The target is a PilZ domain-containing protein from Nitrospira.

Target sequence: MRPARVLFTAERGILDPMERRQHRRVPAQVKSLLRANAHEVEGETVDLSLGGARIESDLVVQPGKYIIVKLIVPDLQEPILIEQAQVQWIHDQTFGVRFLEIRQQQLDELEQLIDECIALDEAGES

Starting binder sequence: NEEEERRIRRIIRLFRRKLASLLRRIRELKREEGEEARREERRTKREFRFGALYFLRFIRRTAREGQEEEARAGLSILNSLPREAAQ

Predicted starting complex, target first:
Amino acid sequence: MRPARVLFTAERGILDPMERRQHRRVPAQVKSLLRANAHEVEGETVDLSLGGARIESDLVVQPGKYIIVKLIVPDLQEPILIEQAQVQWIHDQTFGVRFLEIRQQQLDELEQLIDECIALDEAGES
Amino acid sequence: NEEEERRIRRIIRLFRRKLASLLRRIRELKREEGEEARREERRTKREFRFGALYFLRFIRRTAREGQEEEARAGLSILNSLPREAAQ
């Protein structure tokens, strides 16, 4: 079995609008490590989906910048690695990123994390 | 096997105790005024969310390892916590 990458723009082909809207976004405050060039800075997600995140951090970025994102998950031996994400917008110390490059194993872990965050959020509504 | 069940139940009680303690602290902080109280409230909420996720992942691992009764008990405890205060 070979590791496979999911390229959200290239490997998914031409996406219709309905497929893009099926990336469920969950309010999830997950610790993160963000790397631009040689600088790694702590952050925390505000929300999270398979295709992107809103992140709060002191990292200095501009729209279009490429960064690496690591999500720190309890009881997981290695952080979830998003090998390439692109900054879409910035507002104060919060910025939105689009995930561009993530290996299949990491994507599976991300999906599991999102499912867990959804489950915790729904239990809290009760 | 019996020793493992006792270990699992002890861990579940520790998770419950810690999470309940964090919820009490959050409620106390919400009654306090000032920026320091707000900062500590945010920090405590982050700790609670991390712990709740950790507990859920432990519960799921426990079920995968064949301890379904203990996992079900843990999940019931997790779901019984009044988590709206930490969101």
């Amino acid at each position: 079995m070979r590791p496979a990458r999911v390229l959200f723009t290239a490997e998914r082909g031409i996406l219709d609008p309905m497929e893009r809207r099926q990336h469920r976004r969950v309010p999830a405050q997950v610790k993160s490590l963000l790397r631009a060039n040689a600088h790694e800075v702590e952050g925390e997600t505000v929300d999270l989906s398979l295709g992107g995140a809103r992140i709060e951090s002191d990292l200095v970025v501009q729209p279009g910048k490429y960064i690496i994102v690591k999500l720190i998950v309890p009881d997981l031996q290695e952080p979830i690695l998003i090998e390439q994400a692109q900054v879409q917008w910035i507002h104060d110390q919060t910025f939105g990123v689009r995930f561009l490059e993530i290996r299949q194993q990491q994507l599976d872990e991300l999906e599991q994390l999102i499912d867990e965050c959804i489950a915790l959020d729904e239990a809290g509504e009760s | 096997n019996e020793e493992e069940e006792r270990r699992i139940r002890r861990i579940i009680r520790l998770f419950r105790r810690k999470l309940a303690s964090l919820l009490r602290r959050i409620r106390e902080l919400k009654r306090e005024e000032g920026e320091e109280a707000r900062r500590e409230e945010r920090r405590t909420k982050r700790e609670f969310r991390f712990g709740a996720l950790y507990f859920l992942r432990f519960i799921r691992r426990t079920a995968r390892e064949g301890q379904e009764e203990e996992a079900r008990a843990g999940l019931s405890i997790l779901n019984s916590l009044p988590r709206e205060a930490a969101q």

All structures and binding effects described here are computed predictions, and experiments might show otherwise.

## Variant 1: Arg83Lys

Judged against the working design, initially the starting binder, the Arg83Lys variant's predicted hold on the target is about the same. In binder helix 3, Arg83 hydrogen-bonds to the backbone of target Leu120 and rests against Ala123. Lysine gives up that bond but touches Ala123 and Gly124, suggesting that the bond is dispensable. The mutation is not kept.

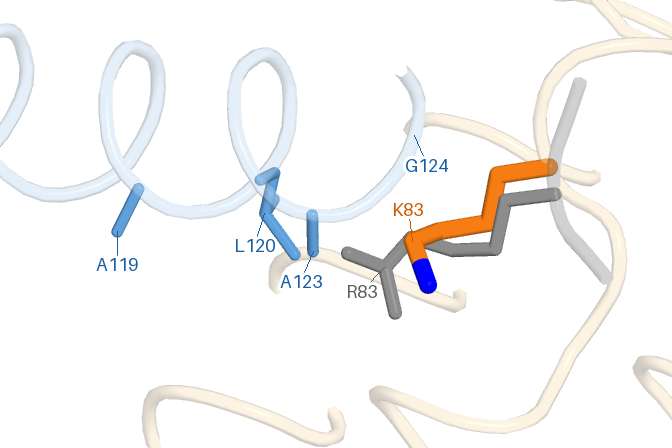
Arg83Lys near target Leu120, Ala123 and Gly124, with the old side chain in gray, the new one in orange and target residues in blue. Here and below, any dashes link polar atoms that lie close in one sampled model; the discussion ignores those that don't recur across predictions.

## Variant 2: Phe58His

The Phe58His variant is predicted to engage the target far less strongly than the working design does. Phe58, in binder helix 2, only grazes target Asp75, yet with histidine there is no reliable placement of the binder. So marginal a contact does not explain the loss, and Phe58 stays.

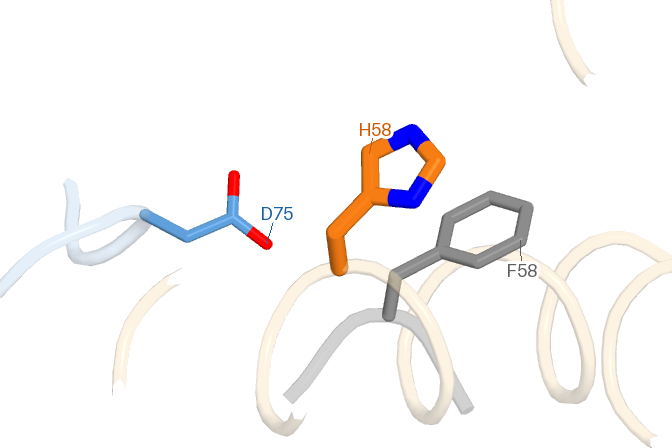
Phe58His beside target Asp75.

## Variant 3: Leu53Lys

The Leu53Lys mutation severely compromises predicted affinity and is discarded. From binder helix 2, Leu53 lies against target Pro74, Leu113, Glu116 and Leu120. The lysine variant has no well-defined binding mode, plausibly because a charged group is costly to bury in this largely nonpolar patch.

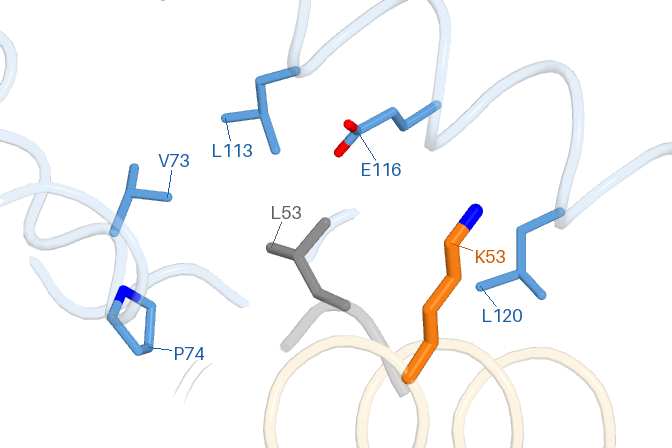
Leu53Lys among target Pro74, Leu113, Glu116 and Leu120.

## Variant 4: Tyr54Glu

On this prediction, Tyr54Glu would make binding weaker. Tyr54, in binder helix 2, covers the target's loop residues Pro74 and Asp75, whereas glutamate reaches only Pro74. The salt bridge to target Glu44 also passes from binder Arg49 to Arg46. Losing the broad ring probably hurts, and a negative charge near Asp75 may add to the cost. Tyr54 is retained.

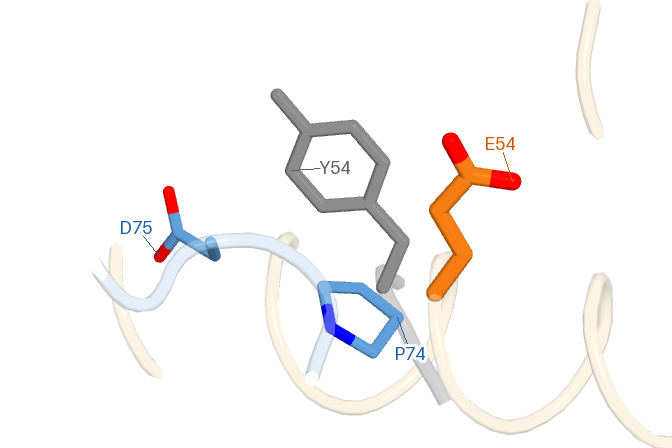
Tyr54Glu beside target Pro74 and Asp75.

## Variant 5: Leu53Tyr

Predicted affinity following Leu53Tyr turns out much lower, so leucine remains. The variant cannot be placed with confidence, leaving no clear replacement for leucine's contacts with target Pro74, Leu113, Glu116 and Leu120. Together with the lysine result, this suggests a site that wants a compact hydrocarbon side chain, without a charge or a bulky ring.

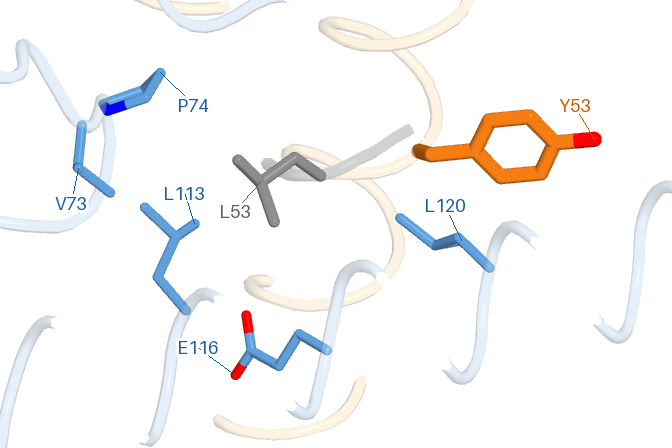
Leu53Tyr among target Pro74, Leu113, Glu116 and Leu120.

## Variant 6: Arg49Ala

There is reason to expect that Arg49Ala makes binding far weaker. In binder helix 2, Arg49 lies along target Gln29, hydrogen-bonds to it and forms a salt bridge with Glu44. Alanine has neither the reach nor the polar groups to serve these strand residues, which may be why the complex becomes uncertain. The mutation is dropped.

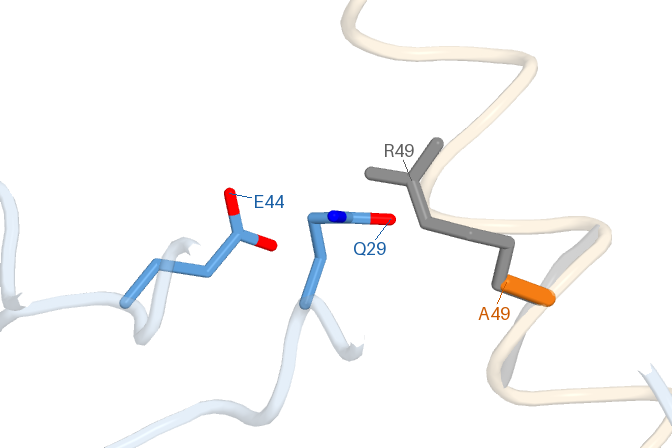
Arg49Ala laid onto the earlier design's pose, with target Gln29 and Glu44.

## Variant 7: Pro82Val

Compared with the working design, the Pro82Val variant has a firmer predicted hold on the target. Pro82, in binder helix 3, makes no consistent contact, while valine nestles against target Leu120 and Ala123. Binder Arg83 now touches target Ser126, and binder Ala86 meets Gly124.

Some polar contacts disappear: binder Arg57 loses its hydrogen bond to the Pro74 backbone and its salt bridge with Glu109, and Arg83 releases the Leu120 backbone. The added nonpolar contact seems to outweigh these, and replacing proline may also make the helix more regular. Pro82Val enters the working design.

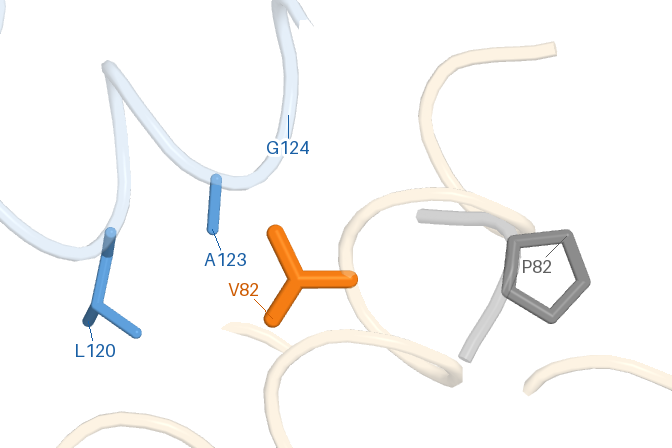
Pro82Val near target Leu120, Ala123 and Gly124, with the old binder laid onto the new pose.

## Variant 8: Arg49Thr + Arg61Lys

The Arg49Thr + Arg61Lys variant is expected to engage the target much less strongly than the working design does. Beforehand, binder Arg49 contacts target Gln29 and Glu44, and Arg61, also in helix 2, pairs with target Asp75. Afterwards, no dependable binding arrangement emerges. The short threonine is a suspect, given the alanine result, but the mutations are not separated here. Neither is kept.

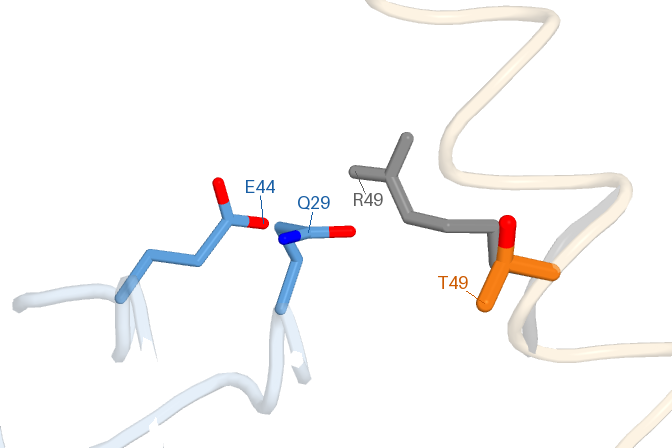
Arg49Thr laid onto the earlier design's pose, with target Gln29 and Glu44.

## Variant 9: Arg49Phe

The Arg49Phe mutation sharply reduces modelled affinity and is set aside. The ring touches target Ala28, Gln29 and Val30 but cannot form a salt bridge with Glu44, which pairs with binder Arg46 instead. Binder Leu53 and Arg57 also lose touch with target Pro74 and Val73, respectively. Bulk alone apparently cannot replace arginine's long, polar side chain.

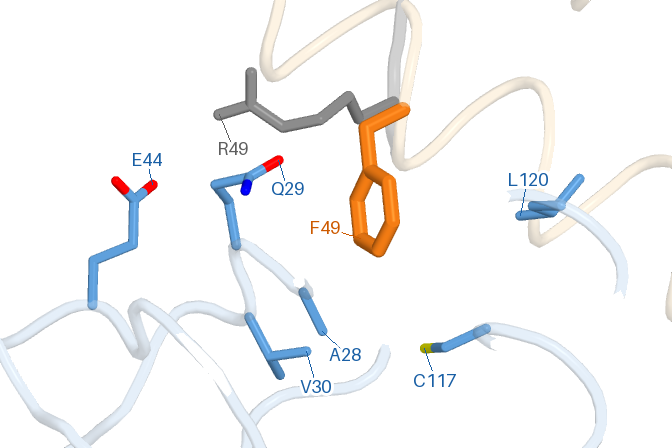
Arg49Phe near target Ala28, Gln29, Val30 and Glu44.

## Variant 10: Arg83Lys

With Val82 now present, the prediction is that Arg83Lys would leave binding essentially no different. Arginine and lysine both rest against Ser126 at the target's C-terminus. Either long, basic side chain seems adequate here, and the working design keeps arginine.

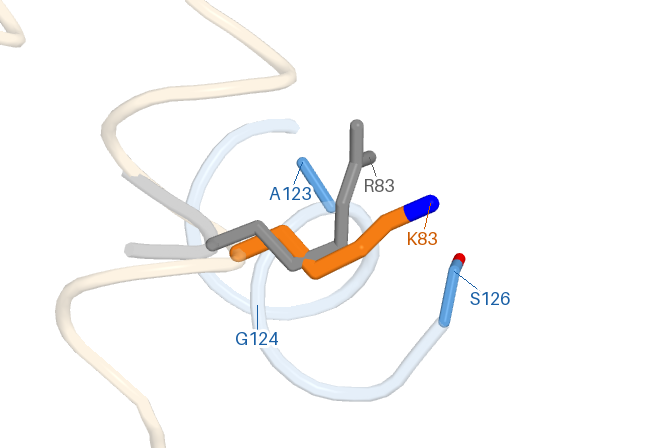
Arg83Lys near target Ala123, Gly124 and Ser126.

## Variant 11: Arg46Lys

Computed affinity following Arg46Lys turns out far lower, and the mutation is not adopted. Arg46, in binder helix 2, only brushes target Glu44. Lysine lies against Glu44 and takes over its salt bridge from binder Arg49, while binder Arg57 regains its bridge to target Glu109. These exchanges do not explain so large a loss, but they caution against equating a new salt bridge with an improvement.

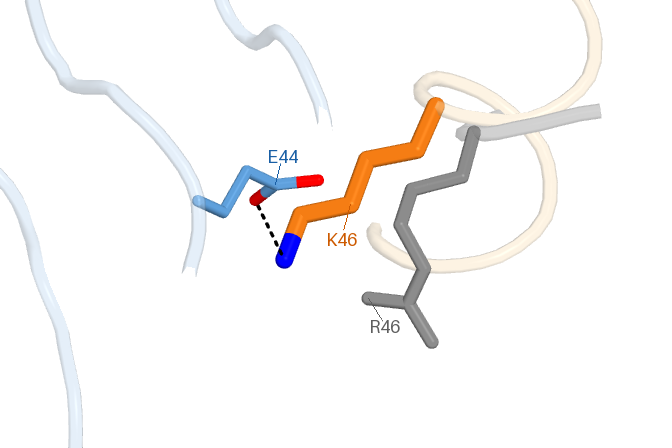
Arg46Lys beside target Glu44.

## Variant 12: Leu56His

Leu56His can be expected to make binding much weaker. Leu56, in binder helix 2, sits against Glu116 and Leu120 on the target's helix, sharing both with binder Leu53. With histidine, the binder's position is unresolved. A rigid, polar ring is probably a poor substitute in this nonpolar cluster, and leucine stays.

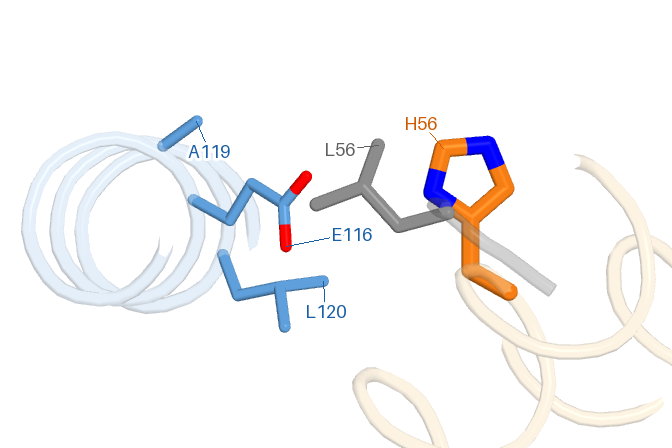
Leu56His near target Glu116, Ala119 and Leu120.

## Variant 13: Glu40Ala + Phe50Trp

Judged against the working design, the Glu40Ala + Phe50Trp variant's predicted hold is far looser. Both positions are in binder helix 2, where residue 40 has no steady target contact before or after. Phe50 touches target Pro74, and tryptophan extends to Val30 and Val73 as well.

Binder Arg49 meanwhile leaves target Gln29 and Glu44 for the Pro27 backbone and Asp121, binder Arg46 pairs with Glu44, and binder Leu53 loses Pro74. The larger ring may displace its neighbors, although Glu40Ala could also contribute. Both mutations are discarded.

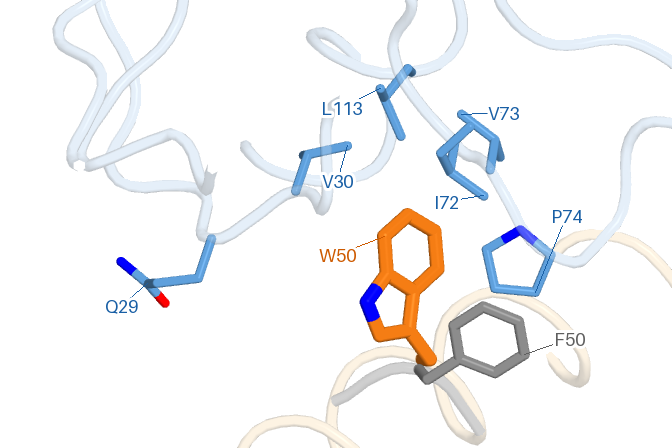
Phe50Trp near target Val30, Val73 and Pro74.

## Variant 14: Leu53Tyr

Made in the Val82 background, the Leu53Tyr variant is modelled as engaging the target far less strongly than the working design does. Leucine's fit among target Pro74, Leu113, Glu116 and Leu120 again gives way to an uncertain complex. Val82 evidently does not make up for a likely misfit at this site, and Leu53 remains.

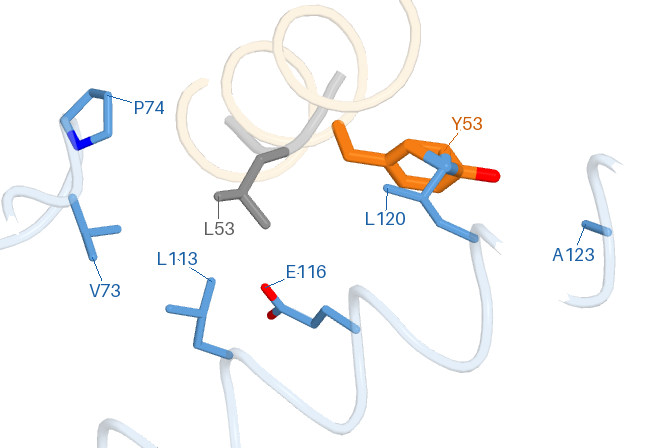
Leu53Tyr with target Pro74, Leu113, Glu116, Leu120 and Ala123.

## Variant 15: Tyr54Ile

The Tyr54Ile mutation greatly compromises predicted affinity and is dropped. Tyrosine spans target Pro74 and Asp75, whereas the isoleucine variant finds no convincing placement. Since both an acidic and an aliphatic replacement fare worse, the loop probably favors tyrosine's flat ring and reach over hydrophobicity alone.

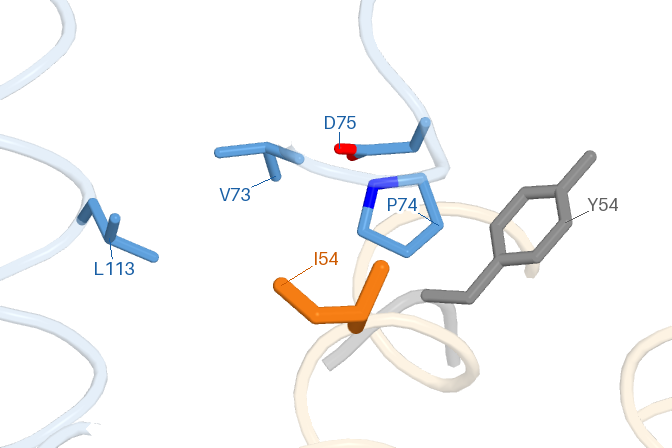
Tyr54Ile near target Val73, Pro74 and Asp75.

## Variant 16: Arg17Glu + Arg42Lys

On this prediction, Arg17Glu + Arg42Lys would make binding stronger. Position 17, in binder helix 1, has no lasting target contact with either side chain. In helix 2, Arg42 likewise has none, but Lys42 forms a salt bridge with Glu56 on a target strand. That bridge is a plausible source of the gain, though an indirect effect of Arg17Glu cannot be excluded. Both mutations join the working design.

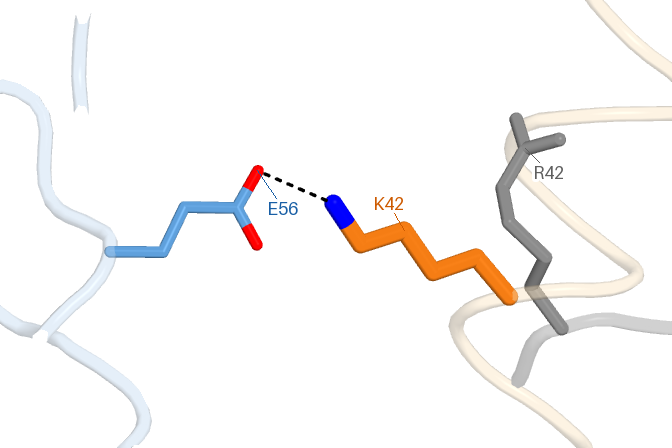
Arg42Lys beside target Glu56.

## Variant 17: Glu5Ala + Arg49Phe

Predicted affinity following Glu5Ala + Arg49Phe turns out much lower. Position 5, in binder helix 1, makes no regular target contact in either form. Phe49 touches target Ala28 and Gln29 but forfeits arginine's salt bridge with Glu44, and binder Arg83 loses a hydrogen bond to the backbone of target Ser126. Given its earlier result alone, Arg49Phe is the likelier cause. Neither mutation is kept.

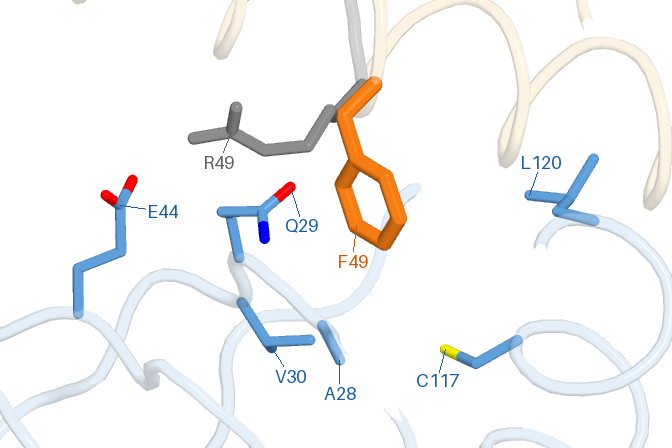
Arg49Phe near target Ala28, Gln29 and Glu44.

## Variant 18: Arg49Phe

There is reason to expect that Arg49Phe alone also makes binding far weaker in this background. Arginine's contacts with target Gln29 and Glu44 are replaced by an ill-defined binding mode. Glu5Ala is therefore not needed for a large loss, and Arg49 stays.

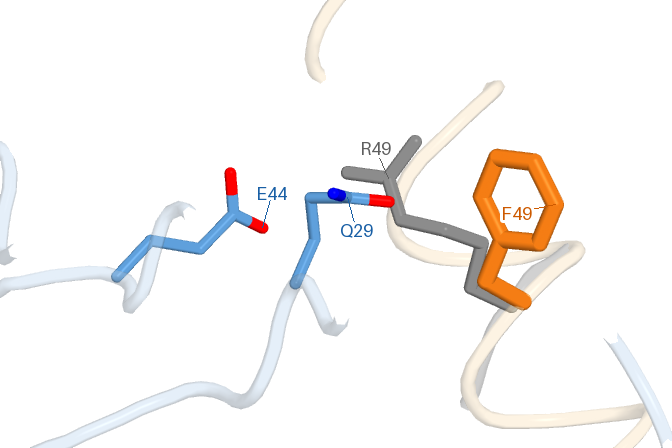
Arg49Phe laid onto the earlier design's pose, with target Gln29 and Glu44.

## Variant 19: Asn79Phe

Judged against the working design, the Asn79Phe variant's predicted hold on the target is firmer. In binder helix 3, both asparagine and phenylalanine lie against target Ala123, but the ring probably offers a better nonpolar surface to the alanine's methyl group. Binder Arg60 also gains contact with target Gln112, while binder Arg83 loses its hydrogen bond to the Ser126 backbone. Asn79Phe is carried forward.

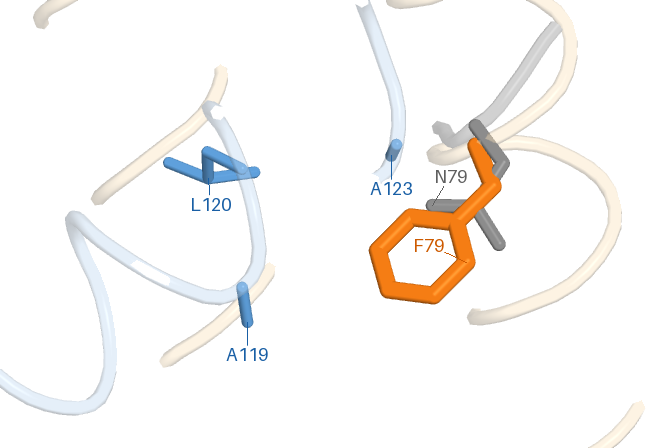
Asn79Phe near target Ala119, Leu120 and Ala123.

## The resulting design and the target's preferences

The best design overall carries Arg17Glu + Arg42Lys + Asn79Phe + Pro82Val and is predicted to bind far better than the starting binder, with a confidently modelled interface.

Final binder sequence: NEEEERRIRRIIRLFREKLASLLRRIRELKREEGEEARREEKRTKREFRFGALYFLRFIRRTAREGQEEEARAGLSILFSLVREAAQ

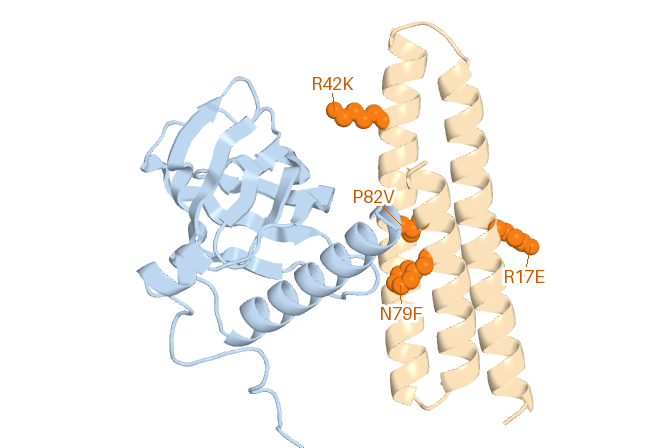
The final complex, with the target in pale blue, the binder in pale orange and side chains that differ from the start as orange spheres.

The predictions favor a nonpolar center on binder helix 2. Leu53 and Leu56 cover the target helix around Glu116 and Leu120, while Phe50 and Tyr54 present aromatic rings to the Pro74 loop. Helix 3 extends this surface over target Leu120 and Ala123 through Leu78, Phe79 and Val82, and nonpolar replacements at 79 and 82 each improve predicted binding.

Around that center, the predictions favor long, basic binder side chains. In the final model, Arg49 hydrogen-bonds to target Gln29, Arg46 pairs with Glu44, Arg57 and Arg60 with Glu116, and Arg61 with Asp75. Lys42 is favored together with Glu17, although its bridge to target Glu56 does not persist in that model. Position 83 accepts arginine or lysine.

The predictions disfavor lysine or tyrosine at binder position 53, histidine at 56, loss of the ring at 54, and short or aromatic replacements for Arg49. Tryptophan at 50 is suspect, though tried only in combination. Arg46 and Phe58 are also best preserved, even though their contacts do not explain why.